Questions and Answers on a Nanobody Against a DUF3194 Domain-Containing Protein

The target, a DUF3194 domain-containing protein from Bacillales (possibly one domain of it): MKMGEKLKLEEKLMRFAVPALYNKMVETFSAVNLHPHDVQGTVVKDESGFTVTLRFAADFSTSVSAHISFEQADHPDDEVTRFLDDAARKCKSQLISDYYKMIKL
The starting nanobody, with residues in both chains numbered simply by counting along the sequence: EVKLVESGGGLVQPGGSLRLSCAASGSIFSFYFMGWYRQTPGKQRDLVADISIDGITLYGDSVKGRFTISRDNTKNTVYLQMNSLKPEDTAVYYCYGWLSRRKLYWGQGTQVTVSS

In silico complex, binder last:
């Protein structure tokens, strides 16, 4: 079945569409004391892989994206791990910022 | 469901010490930040200290060097060791916990009175 010439491909939740990648994300975030609820992950499938988008911050307005191959989605490699590590650092930084906006010194 | 229960407040003479404890129950997640505020009669409340799940601490200027915050993540509990207490430390001390984007949870407060 060809992907039609319709508008954008449908975004899908990472947890269900790419469970191996999702599990790697949870491991990576847990290693820095982040919870899965601190991030929302979605993917858009195309001909060569997935565009992965991770959203965080209080309103999920901050995001990072990367394109990965089908093989990388099933067997996350060092490139995927580096992307996830960077995302976790950014998410943690945003979480700390959100806290100090709320608690005010 | 989520409850913060404070203990350790009381009356103490100037120069004395107290240790406050605050245990959280009803949360399946550890708080990313835990800390203490205090409310002094007739003054604005101020942040006494906070501590992240990673053990990173922050102290208010008036308590630096005298107070030490610590936590036990396995018990979801935060502690405040208060040394060299002064009459100006007299306040209601409130424990709090923060679950990332979700909610700031407060204890009921415990009175600390520093008086001869």
């Amino acid at each position: 079945m060809k992907m039609g010439e319709k508008l954008k491909l449908e975004e899908k939740l990472m947890r269900f569409a790419v469970p191996a990648l999702y599990n790697k994300m949870v491991e990576t975030f847990s290693a820095v004391n982040l919870h899965p609820h601190d991030v929302q992950g979605t993917v858009v499938k195309d001909e060569s892989g997935f565009t992965v988008t991770l959203r965080f911050a209080a309103d999920f307005s901050t995001s990072v994206s990367a394109h990965i191959s089908f093989e990388q989605a099933d067997h996350p490699d060092d490139e995927v791990t580096r992307f996830l590590d960077d995302a976790a650092r950014k998410c943690k930084s945003q979480l700390i910022s959100d806290y100090y906006k709320m608690i005010k010194l | 469901e989520v409850k913060l229960v404070e203990s350790g407040g009381g009356l103490v003479q100037p120069g004395g010490s107290l240790r406050l404890s605050c245990a959280a129950s009803g949360s399946i997640f550890s708080f990313y930040f835990m800390g203490w505020y205090r409310q002094t009669p007739g003054k604005q409340r101020d942040l006494v200290a906070d501590i992240s799940i990673d053990g990173i601490t922050l102290y208010g200027d008036s308590v630096k060097g005298r107070f030490t915050i610590s936590r036990d993540n396995t018990k979801n509990t935060v502690y405040l060791q208060m040394n060299s207490l002064k009459p100006e430390d007299t306040a209601v001390y409130y424990c709090y916990g923060w679950l990332s984007r979700r909610k700031l949870y407060w204890g009921q407060g415990t009175q600390v009175t520093v008086s001869s």

Everything said here about structures, and about better or worse binding, comes from computer-predicted complexes judged at their interface, not from experiments.

1. Q: Our template, meaning the best design so far, is the starting nanobody. Its Leu58, in CDR2, packs on the target's Tyr100 and Leu105. I wonder if you could help me understand the effect of L58M on how well the binder is predicted to recognise the target.
A: Predicted recognition looks essentially the same, and the template stays as it was. Met58 still packs on the target's Tyr100 but no longer on Leu105. Methionine is also greasy and similar in size, which probably explains why the swap is tolerated.

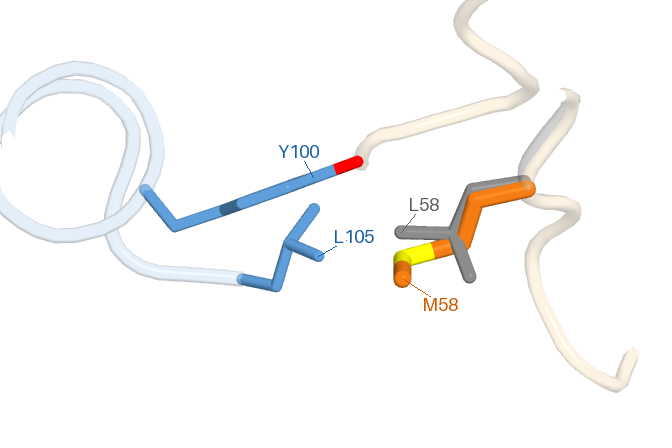
Close-up of L58M, with the old side chain in gray, the new one in orange and the target's Tyr100 and Leu105 in blue. Dashes in these pictures mark polar contacts in a single prediction; a bond that most other predictions lack is treated as absent in the text.

2. Q: Now three mutations at once: D54L in CDR2, with R101N and L104Y in CDR3. Asp54 hydrogen-bonds to the target's Asn33 and forms a salt bridge with its Lys92. Arg101 hydrogen-bonds to the backbone of the target's His37 and packs on Ala57, Ala58 and Phe60. Leu104 packs on the target's Met102. Is predicted binding better after this, or not?
A: Not. It's far worse by prediction, and the template is kept. The mutant has no reliably predicted placement, so no new contacts can be read. One likely factor is that leucine has no charge to pair with Lys92, but the three mutations can't be separated.

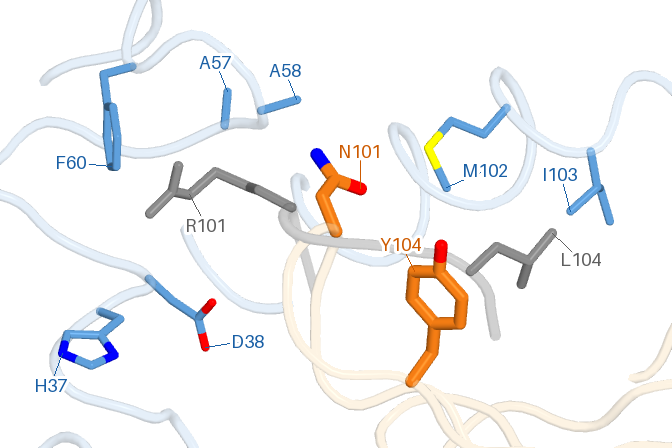
Close-up of R101N and L104Y, with the target's His37, Asp38, Ala57, Ala58, Phe60, Met102 and Ile103.

3. Q: Tyr96, in CDR3, hydrogen-bonds to the target's Tyr99 and packs on Tyr99 and Ile103. In what direction, if any, would Y96G move predicted binding to the target?
A: Downward, so the template doesn't change. Gly96 makes no steady contact. Elsewhere the binder's Tyr37 gains a hydrogen bond to the target's Tyr99, while Leu47 and Leu58 lose their packing on Leu105. Glycine has no side chain and makes a loop more flexible, which may be the cost here.

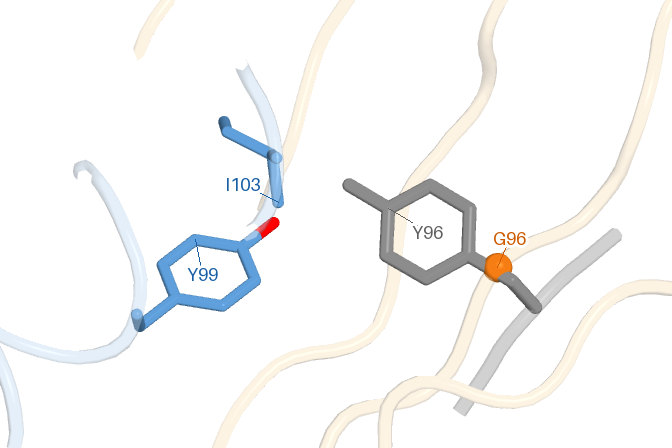
Close-up of Y96G, with the target's Tyr99 and Ile103.

4. Q: Take the triple mutant Y32G, T57P, W98L. Tyr32, in CDR1, packs on the target's Lys92 and Leu95. Thr57, in CDR2, has no steady contact. Trp98, in CDR3, packs on the target's Leu95 and Tyr99. Would this mutant be predicted to bind the target better or worse than the template?
A: Far worse than the template, which therefore stands. The model can't place this mutant with confidence, so its contacts are unknown. Two aromatic rings are gone, and that loss of packing surface is a plausible cause, though T57P may contribute too.

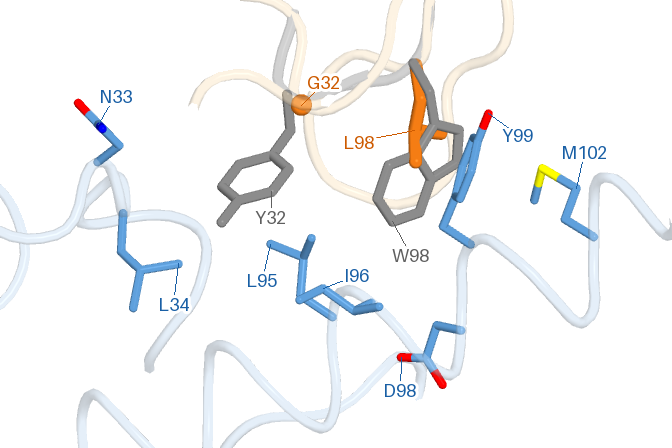
Close-up of W98L and Y32G, the variant laid onto the earlier design's pose, with the target's Asn33, Leu34, Leu95, Ile96, Asp98, Tyr99 and Met102.

5. Q: Next come I56R in CDR2 and W98V and S100G in CDR3. Ile56 has no steady contact, Trp98 packs on the target's Leu95 and Tyr99, and Ser100 hydrogen-bonds to the target's Asp38. Would swapping the template for this mutant improve our predicted hit against the target?
A: No, it's a large predicted setback, and we keep the template. Again the predicted pose is too uncertain to give contacts. Valine offers much less surface than tryptophan, which may matter, but the result belongs to all three mutations together.

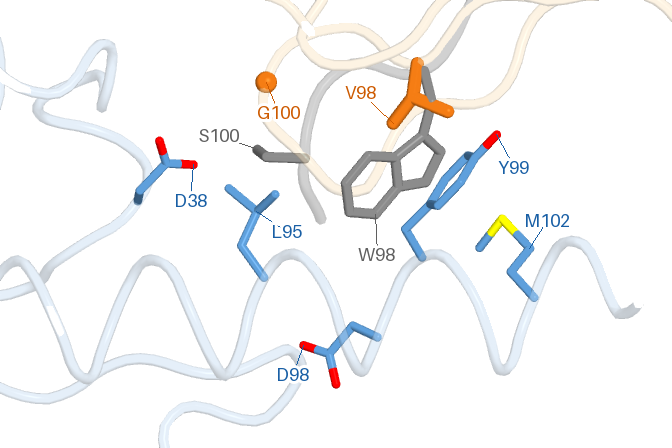
Close-up of W98V and S100G, the variant laid onto the earlier design's pose, with the target's Asp38, Leu95, Asp98, Tyr99 and Met102.

6. Q: Consider Y32N, Y96A and R101K together. Tyr32 packs on the target's Lys92 and Leu95. Tyr96 hydrogen-bonds to Tyr99 and packs on Tyr99 and Ile103. Arg101 hydrogen-bonds to the backbone of His37 and packs on Ala57, Ala58 and Phe60. Does this mutant represent an improvement in predicted binding to the target?
A: No; predicted binding is neither better nor worse, and none of the three is carried forward. Asn32 keeps only the packing on the target's Leu95, while Ala96 and Lys101 make no steady contact. So much contact goes at so little predicted cost that the contacts don't explain the result.

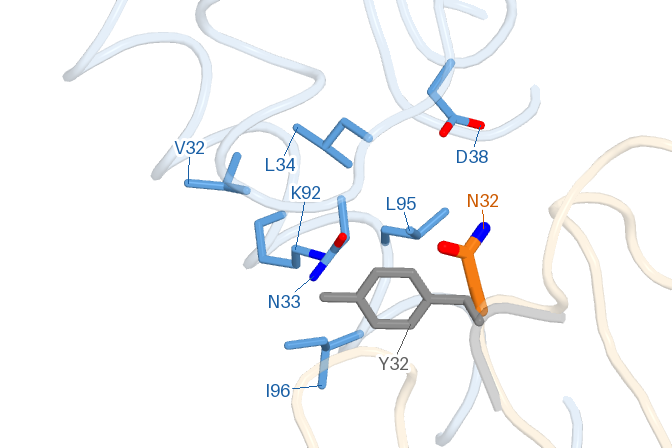
Close-up of Y32N, with the target's Val32, Asn33, Leu34, Asp38, Lys92, Leu95 and Ile96.

7. Q: Back to Leu58, which packs on the target's Tyr100 and Leu105. I wonder if you could help me understand the effect of L58P on how well the binder is predicted to recognise the target.
A: Predicted recognition suffers, and Leu58 stays in the template. Pro58 still packs on the target's Tyr100 but loses Leu105, just as Met58 does without harm. Phe33 gains packing on the target's Leu95, and Leu47 and Asp50 gain packing on Ile103, while Tyr96 loses its packing on Tyr99. Proline's rigid ring, which constrains the backbone, is the likelier problem.

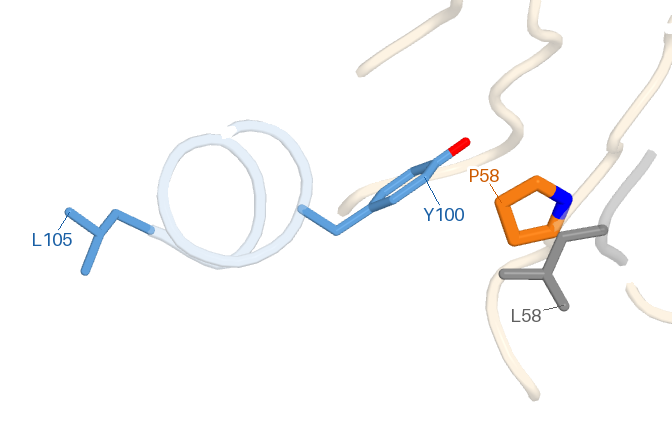
Close-up of L58P, with the target's Tyr100 and Leu105.

8. Q: Phe33, in CDR1, packs on the target's Ile96, Tyr99 and Tyr100. Is predicted binding better after F33Y, or not?
A: Better, yes, by prediction, so Tyr33 enters the template. It keeps the packing on the target's Tyr99 and Tyr100 but not on Ile96. Its neighbour Tyr32 lets go of Lys92, packs on Leu34 and His35, and hydrogen-bonds to the backbone of His35. Tyrosine keeps the aromatic ring and adds a polar hydroxyl, which may suit this spot.

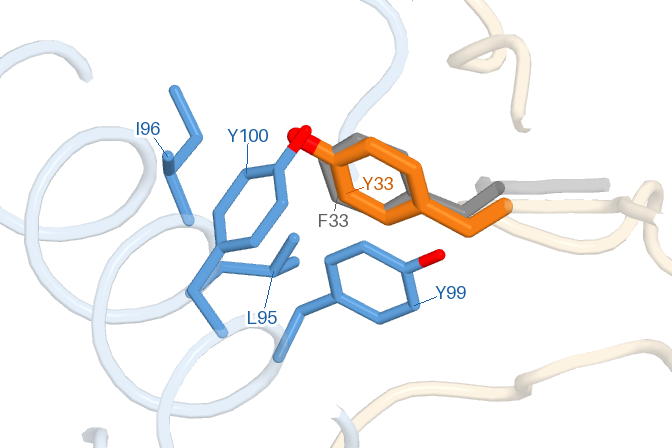
Close-up of F33Y, with the target's Leu95, Ile96, Tyr99 and Tyr100.

9. Q: With Tyr33 in place, Tyr32 packs on the target's Leu34, His35, Asp38 and Leu95, and hydrogen-bonds to Asp38 and to the backbone of His35. Tyr96 still hydrogen-bonds to Tyr99 and packs on Tyr99 and Ile103, and Arg102 has no steady contact. In what direction, if any, would Y32I, Y96W and R102K together move predicted binding?
A: Downward, and a long way, so the template holds. No trustworthy pose emerges to show new contacts. Isoleucine's side chain can't hydrogen-bond as Tyr32's does, which may be part of the trouble, but nothing here isolates it.

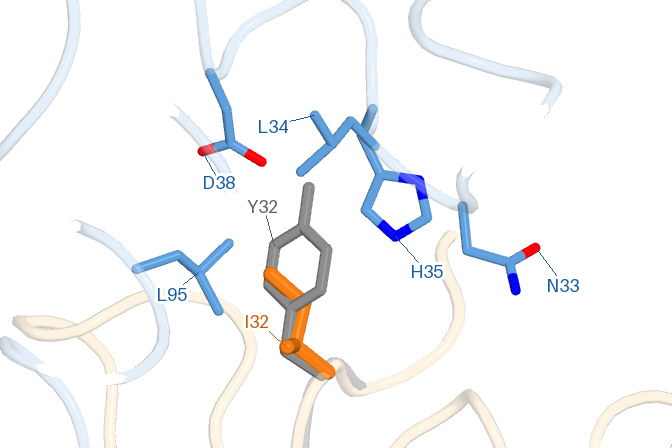
Close-up of Y32I, the variant laid onto the earlier design's pose, with the target's Asn33, Leu34, His35, Asp38 and Leu95.

10. Q: Now Y32R, D50L and R101K. Tyr32 has the contacts just described. Asp50, in CDR2, hydrogen-bonds to the target's Tyr99 and Tyr100 and packs on Tyr99. Arg101 now forms a salt bridge with Asp38, hydrogen-bonds to the backbone of His37, and packs on Ala58 and Phe60. Would this mutant be predicted to bind the target better or worse than the template?
A: Far worse than the template, which remains in use. The prediction gives no dependable interface to inspect. Leucine's side chain can't replace the hydrogen bonds of Asp50, a plausible cause, though the blame can't be divided among the three.

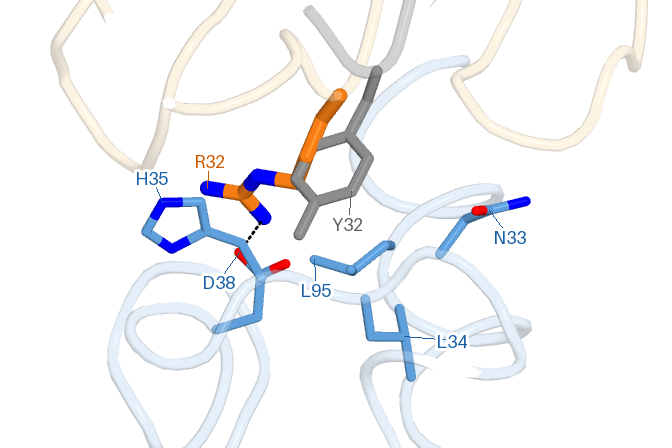
Close-up of Y32R, with the target's Asn33, Leu34, His35, Asp38 and Leu95.

11. Q: Tyr96 hydrogen-bonds to the target's Tyr99 and packs on Tyr99 and Ile103. Would swapping the template for the Y96I mutant improve our predicted hit against the target?
A: No, it's a lateral change by prediction, and Tyr96 is retained. Ile96 has only a faint contact with the target's Tyr99. The lost hydrogen bond therefore probably counts for little, which fits the idea that Y96G suffers from glycine's flexibility instead.

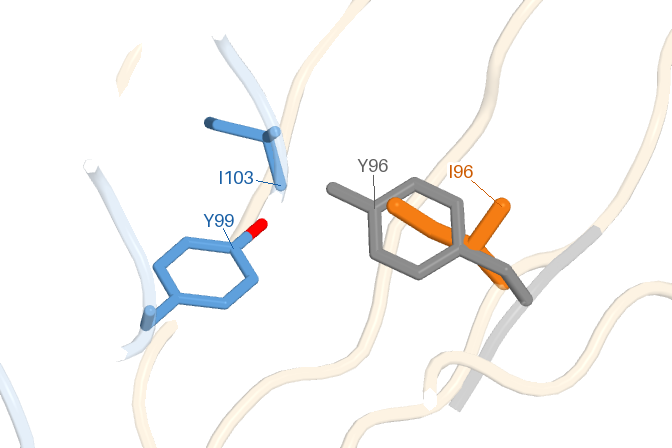
Close-up of Y96I, with the target's Tyr99 and Ile103.

12. Q: Phe29, in CDR1, packs on the target's His35 and His37. Does the F29N mutant represent an improvement in predicted binding to the target?
A: No, a predicted regression, so Phe29 stays. Asn29 packs on and hydrogen-bonds to the target's His35 but loses His37. Nearby, the Ser30 backbone loses its hydrogen bond to His35, and Tyr32 gives up Leu34 and the His35 backbone while regaining Lys92. A small polar side chain is probably a poor stand-in for a greasy one here.

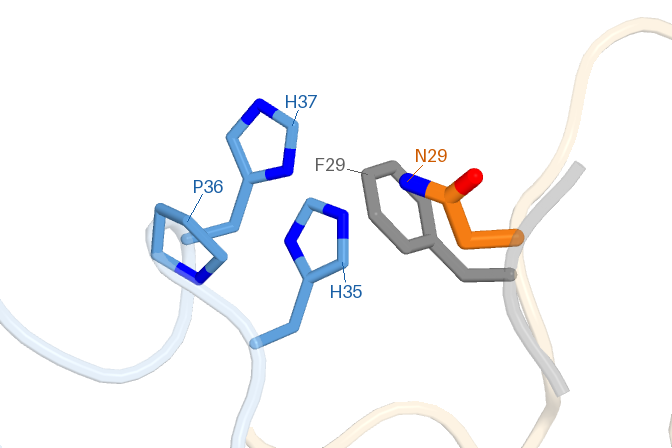
Close-up of F29N, with the target's His35, Pro36 and His37.

13. Q: Three aromatic positions change together: Y32Q, Y33H and Y96F. Tyr32 packs on the target's Leu34, His35, Asp38 and Leu95, and hydrogen-bonds to Asp38 and the His35 backbone. Tyr33 packs on Tyr99 and Tyr100. Tyr96 hydrogen-bonds to Tyr99 and packs on Tyr99 and Ile103. I wonder if you could help me understand the effect on how well the binder is predicted to recognise the target.
A: Predicted recognition suffers badly, and the template is untouched. Gln32 keeps just a hydrogen bond to the backbone of the target's Asn33, His33 and Phe96 each pack only on Tyr99, and Trp98 loses its packing on Asp98. Glutamine has no ring to pack with, a likely contributor among the three.

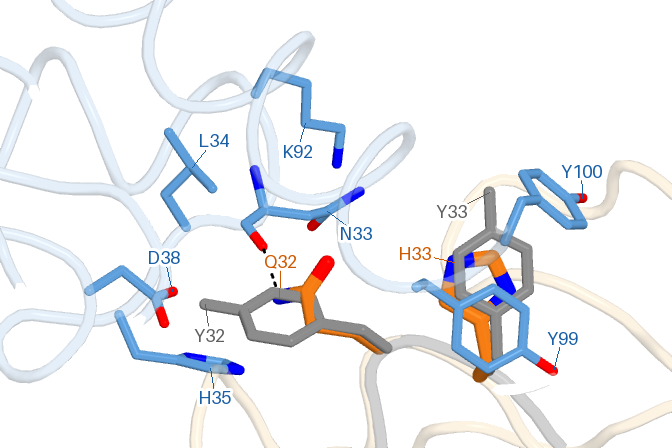
Close-up of Y32Q and Y33H, with the target's Asn33, Leu34, His35, Asp38, Lys92, Tyr99 and Tyr100.

14. Q: Arg102, in CDR3, has no steady contact with the target. Is predicted binding better after R102L, or not?
A: Not better; unchanged by prediction, and Arg102 stays for now. Leu102 just grazes the target's Ala58, and Ser100 loses its hydrogen bond to Asp38. Since that loss carries no visible penalty, the Ser100 bond is probably not essential.

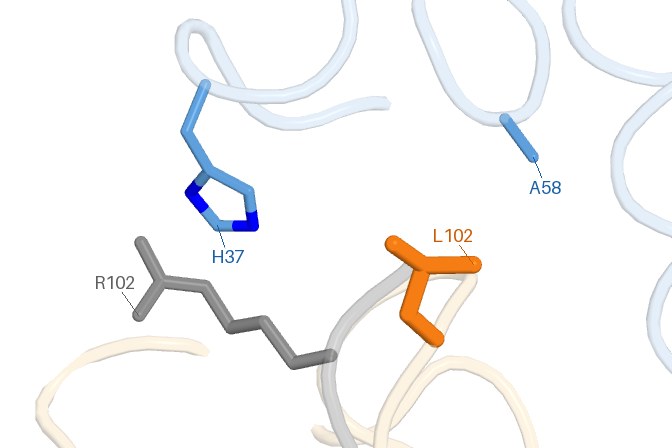
Close-up of R102L, with the target's His37 and Ala58.

15. Q: Next, F29L, S30F and D54N. Phe29 packs on the target's His35 and His37, the Ser30 backbone hydrogen-bonds to His35, and Asp54 hydrogen-bonds to Asn33 and forms a salt bridge with Lys92. In what direction, if any, would this mutant move predicted binding?
A: Sharply downward, and the template carries on unaltered. Leu29 makes only slight contact with the target's His35, the backbone of Phe30 keeps its hydrogen bond, and Asn54 keeps Asn33 but loses Lys92. Arg101 also loses its packing on Ala58. Asparagine is neutral, so the missing salt bridge is a reasonable suspect, though not an isolated one.

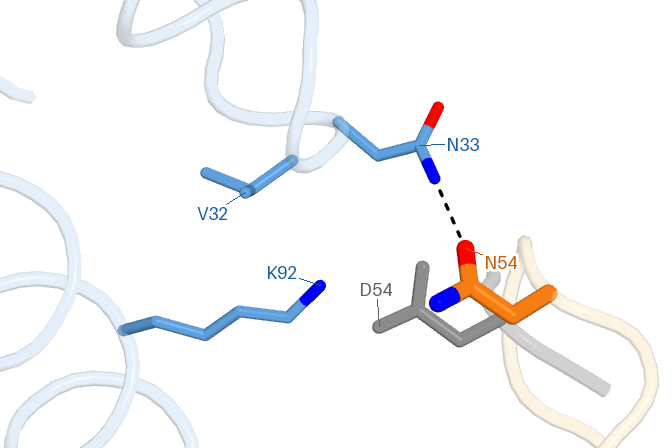
Close-up of D54N, with the target's Val32, Asn33 and Lys92.

16. Q: Consider F29V, S100A and R102D. Phe29 packs on the target's His35 and His37, Ser100 hydrogen-bonds to Asp38, and Arg102 has no steady contact. Would this mutant be predicted to bind the target better or worse than the template?
A: Better than the template by prediction, so all three mutations join Tyr33 in it. Val29 still packs on the target's His35 and His37, Ala100 lightly touches Asp38 and Leu95, and Asp102 has no steady contact. Arg101 loses its hydrogen bond to the His37 backbone and its packing on Phe60. Valine stays greasy, which may help it fit, but the contacts don't explain the gain or say which mutation earns it.

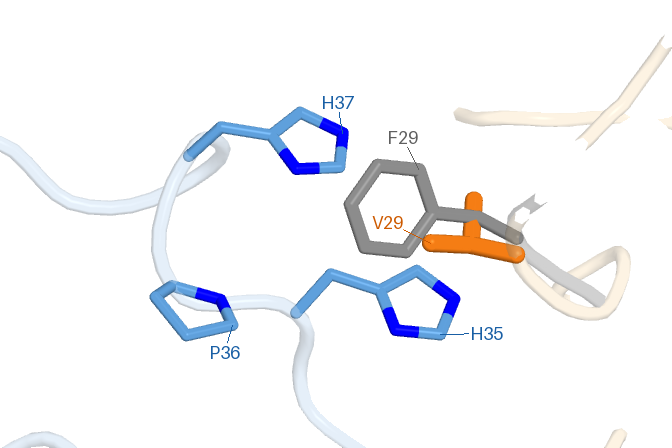
Close-up of F29V, with the target's His35, Pro36 and His37.

17. Q: Now Y33S, D50L and Y96E. Tyr33 packs on the target's Tyr99 and Tyr100, Asp50 hydrogen-bonds to both and packs on Tyr99, and Tyr96 hydrogen-bonds to and packs on Tyr99. Would swapping the template for this mutant improve our predicted hit against the target?
A: No, a large predicted setback, and the template survives intact. The whole pose shifts. Ser33 packs on both target tyrosines and hydrogen-bonds to Tyr100, Leu50 packs on Tyr100, and Glu96 hydrogen-bonds to Tyr99. Tyr32 moves to Val32, Lys92 and Ile96, and the CDR1 contacts with His35 from Val29, Ser30 and the Tyr32 hydrogen bond disappear. Losing the polar Asp50 may help to unseat the binder, but the three mutations remain entangled.

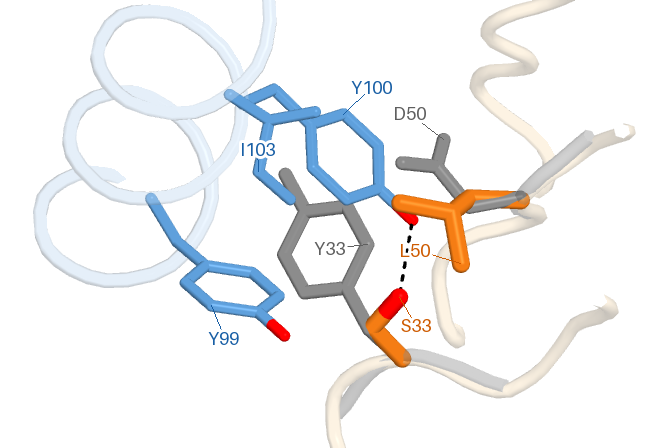
Close-up of Y33S and D50L, the old binder laid onto the new pose, with the target's Tyr99, Tyr100 and Ile103.

18. Q: Asp54 hydrogen-bonds to the target's Asn33 and forms a salt bridge with Lys92. Does D54Q, on its own, represent an improvement in predicted binding to the target?
A: No, a severe predicted regression, and Asp54 stays in the template. The modelled pose is not reliable enough to list contacts. Glutamine is polar but uncharged, so it can't form the salt bridge with Lys92, and that is the likely reason.

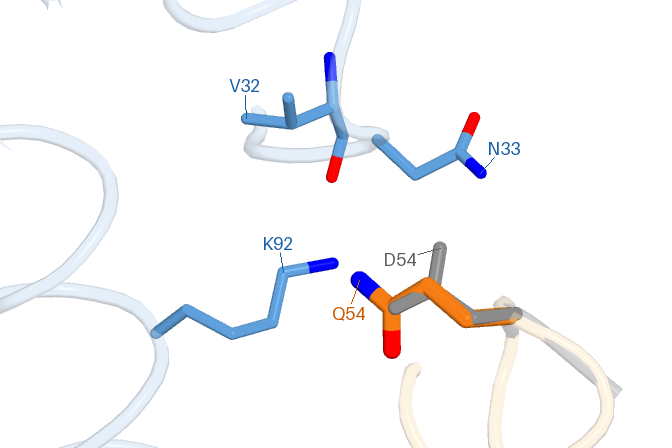
Close-up of D54Q, the variant laid onto the earlier design's pose, with the target's Val32, Asn33 and Lys92.

The best design overall is the template as it now stands, the starting nanobody with F29V, F33Y, S100A and R102D, and it is predicted to bind far better than the start: EVKLVESGGGLVQPGGSLRLSCAASGSIVSFYYMGWYRQTPGKQRDLVADISIDGITLYGDSVKGRFTISRDNTKNTVYLQMNSLKPEDTAVYYCYGWLARDKLYWGQGTQVTVSS

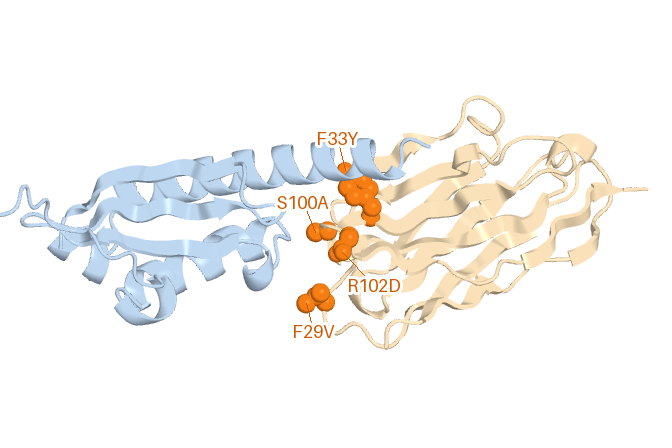
The whole final complex, with the target in pale blue, the binder in pale orange and the side chains that differ from the start as orange spheres.

What, then, does this target want from a binder? The predictions favor, most clearly, an acid at position 54 to face the target's Lys92 and Asn33. Glutamine fails there alone, and leucine and asparagine fail in groups. Position 33 favors tyrosine against the target's Tyr99 and Tyr100: it beats phenylalanine directly, while histidine and serine appear only in losing groups. Position 29 favors a greasy side chain against His35 and His37. Asparagine is worse alone, valine belongs to a winning group, and leucine to a losing one.

At 58, leucine or methionine serves and proline is best avoided. At 96, isoleucine does as well as tyrosine, but glycine does not. Keeping Trp98 and Asp50 looks prudent, since every group that replaces either one fails, though neither is tested alone. Tyr32 also looks worth keeping, with more doubt: asparagine passes in one neutral group, while glycine, isoleucine, arginine and glutamine all sit in failing ones. Arg101 is less certain still, because lysine appears in both a neutral group and a failing one.

Positions 100 and 102 seem more forgiving. Alanine and aspartate sit there in the final design, yet their own share of the gain is unknown. The broad lesson the predictions favor is to keep the charge at 54, the aromatic ring and hydroxyl at 33 and the greasy contact at 29, and not to judge a mutation by its contact count alone.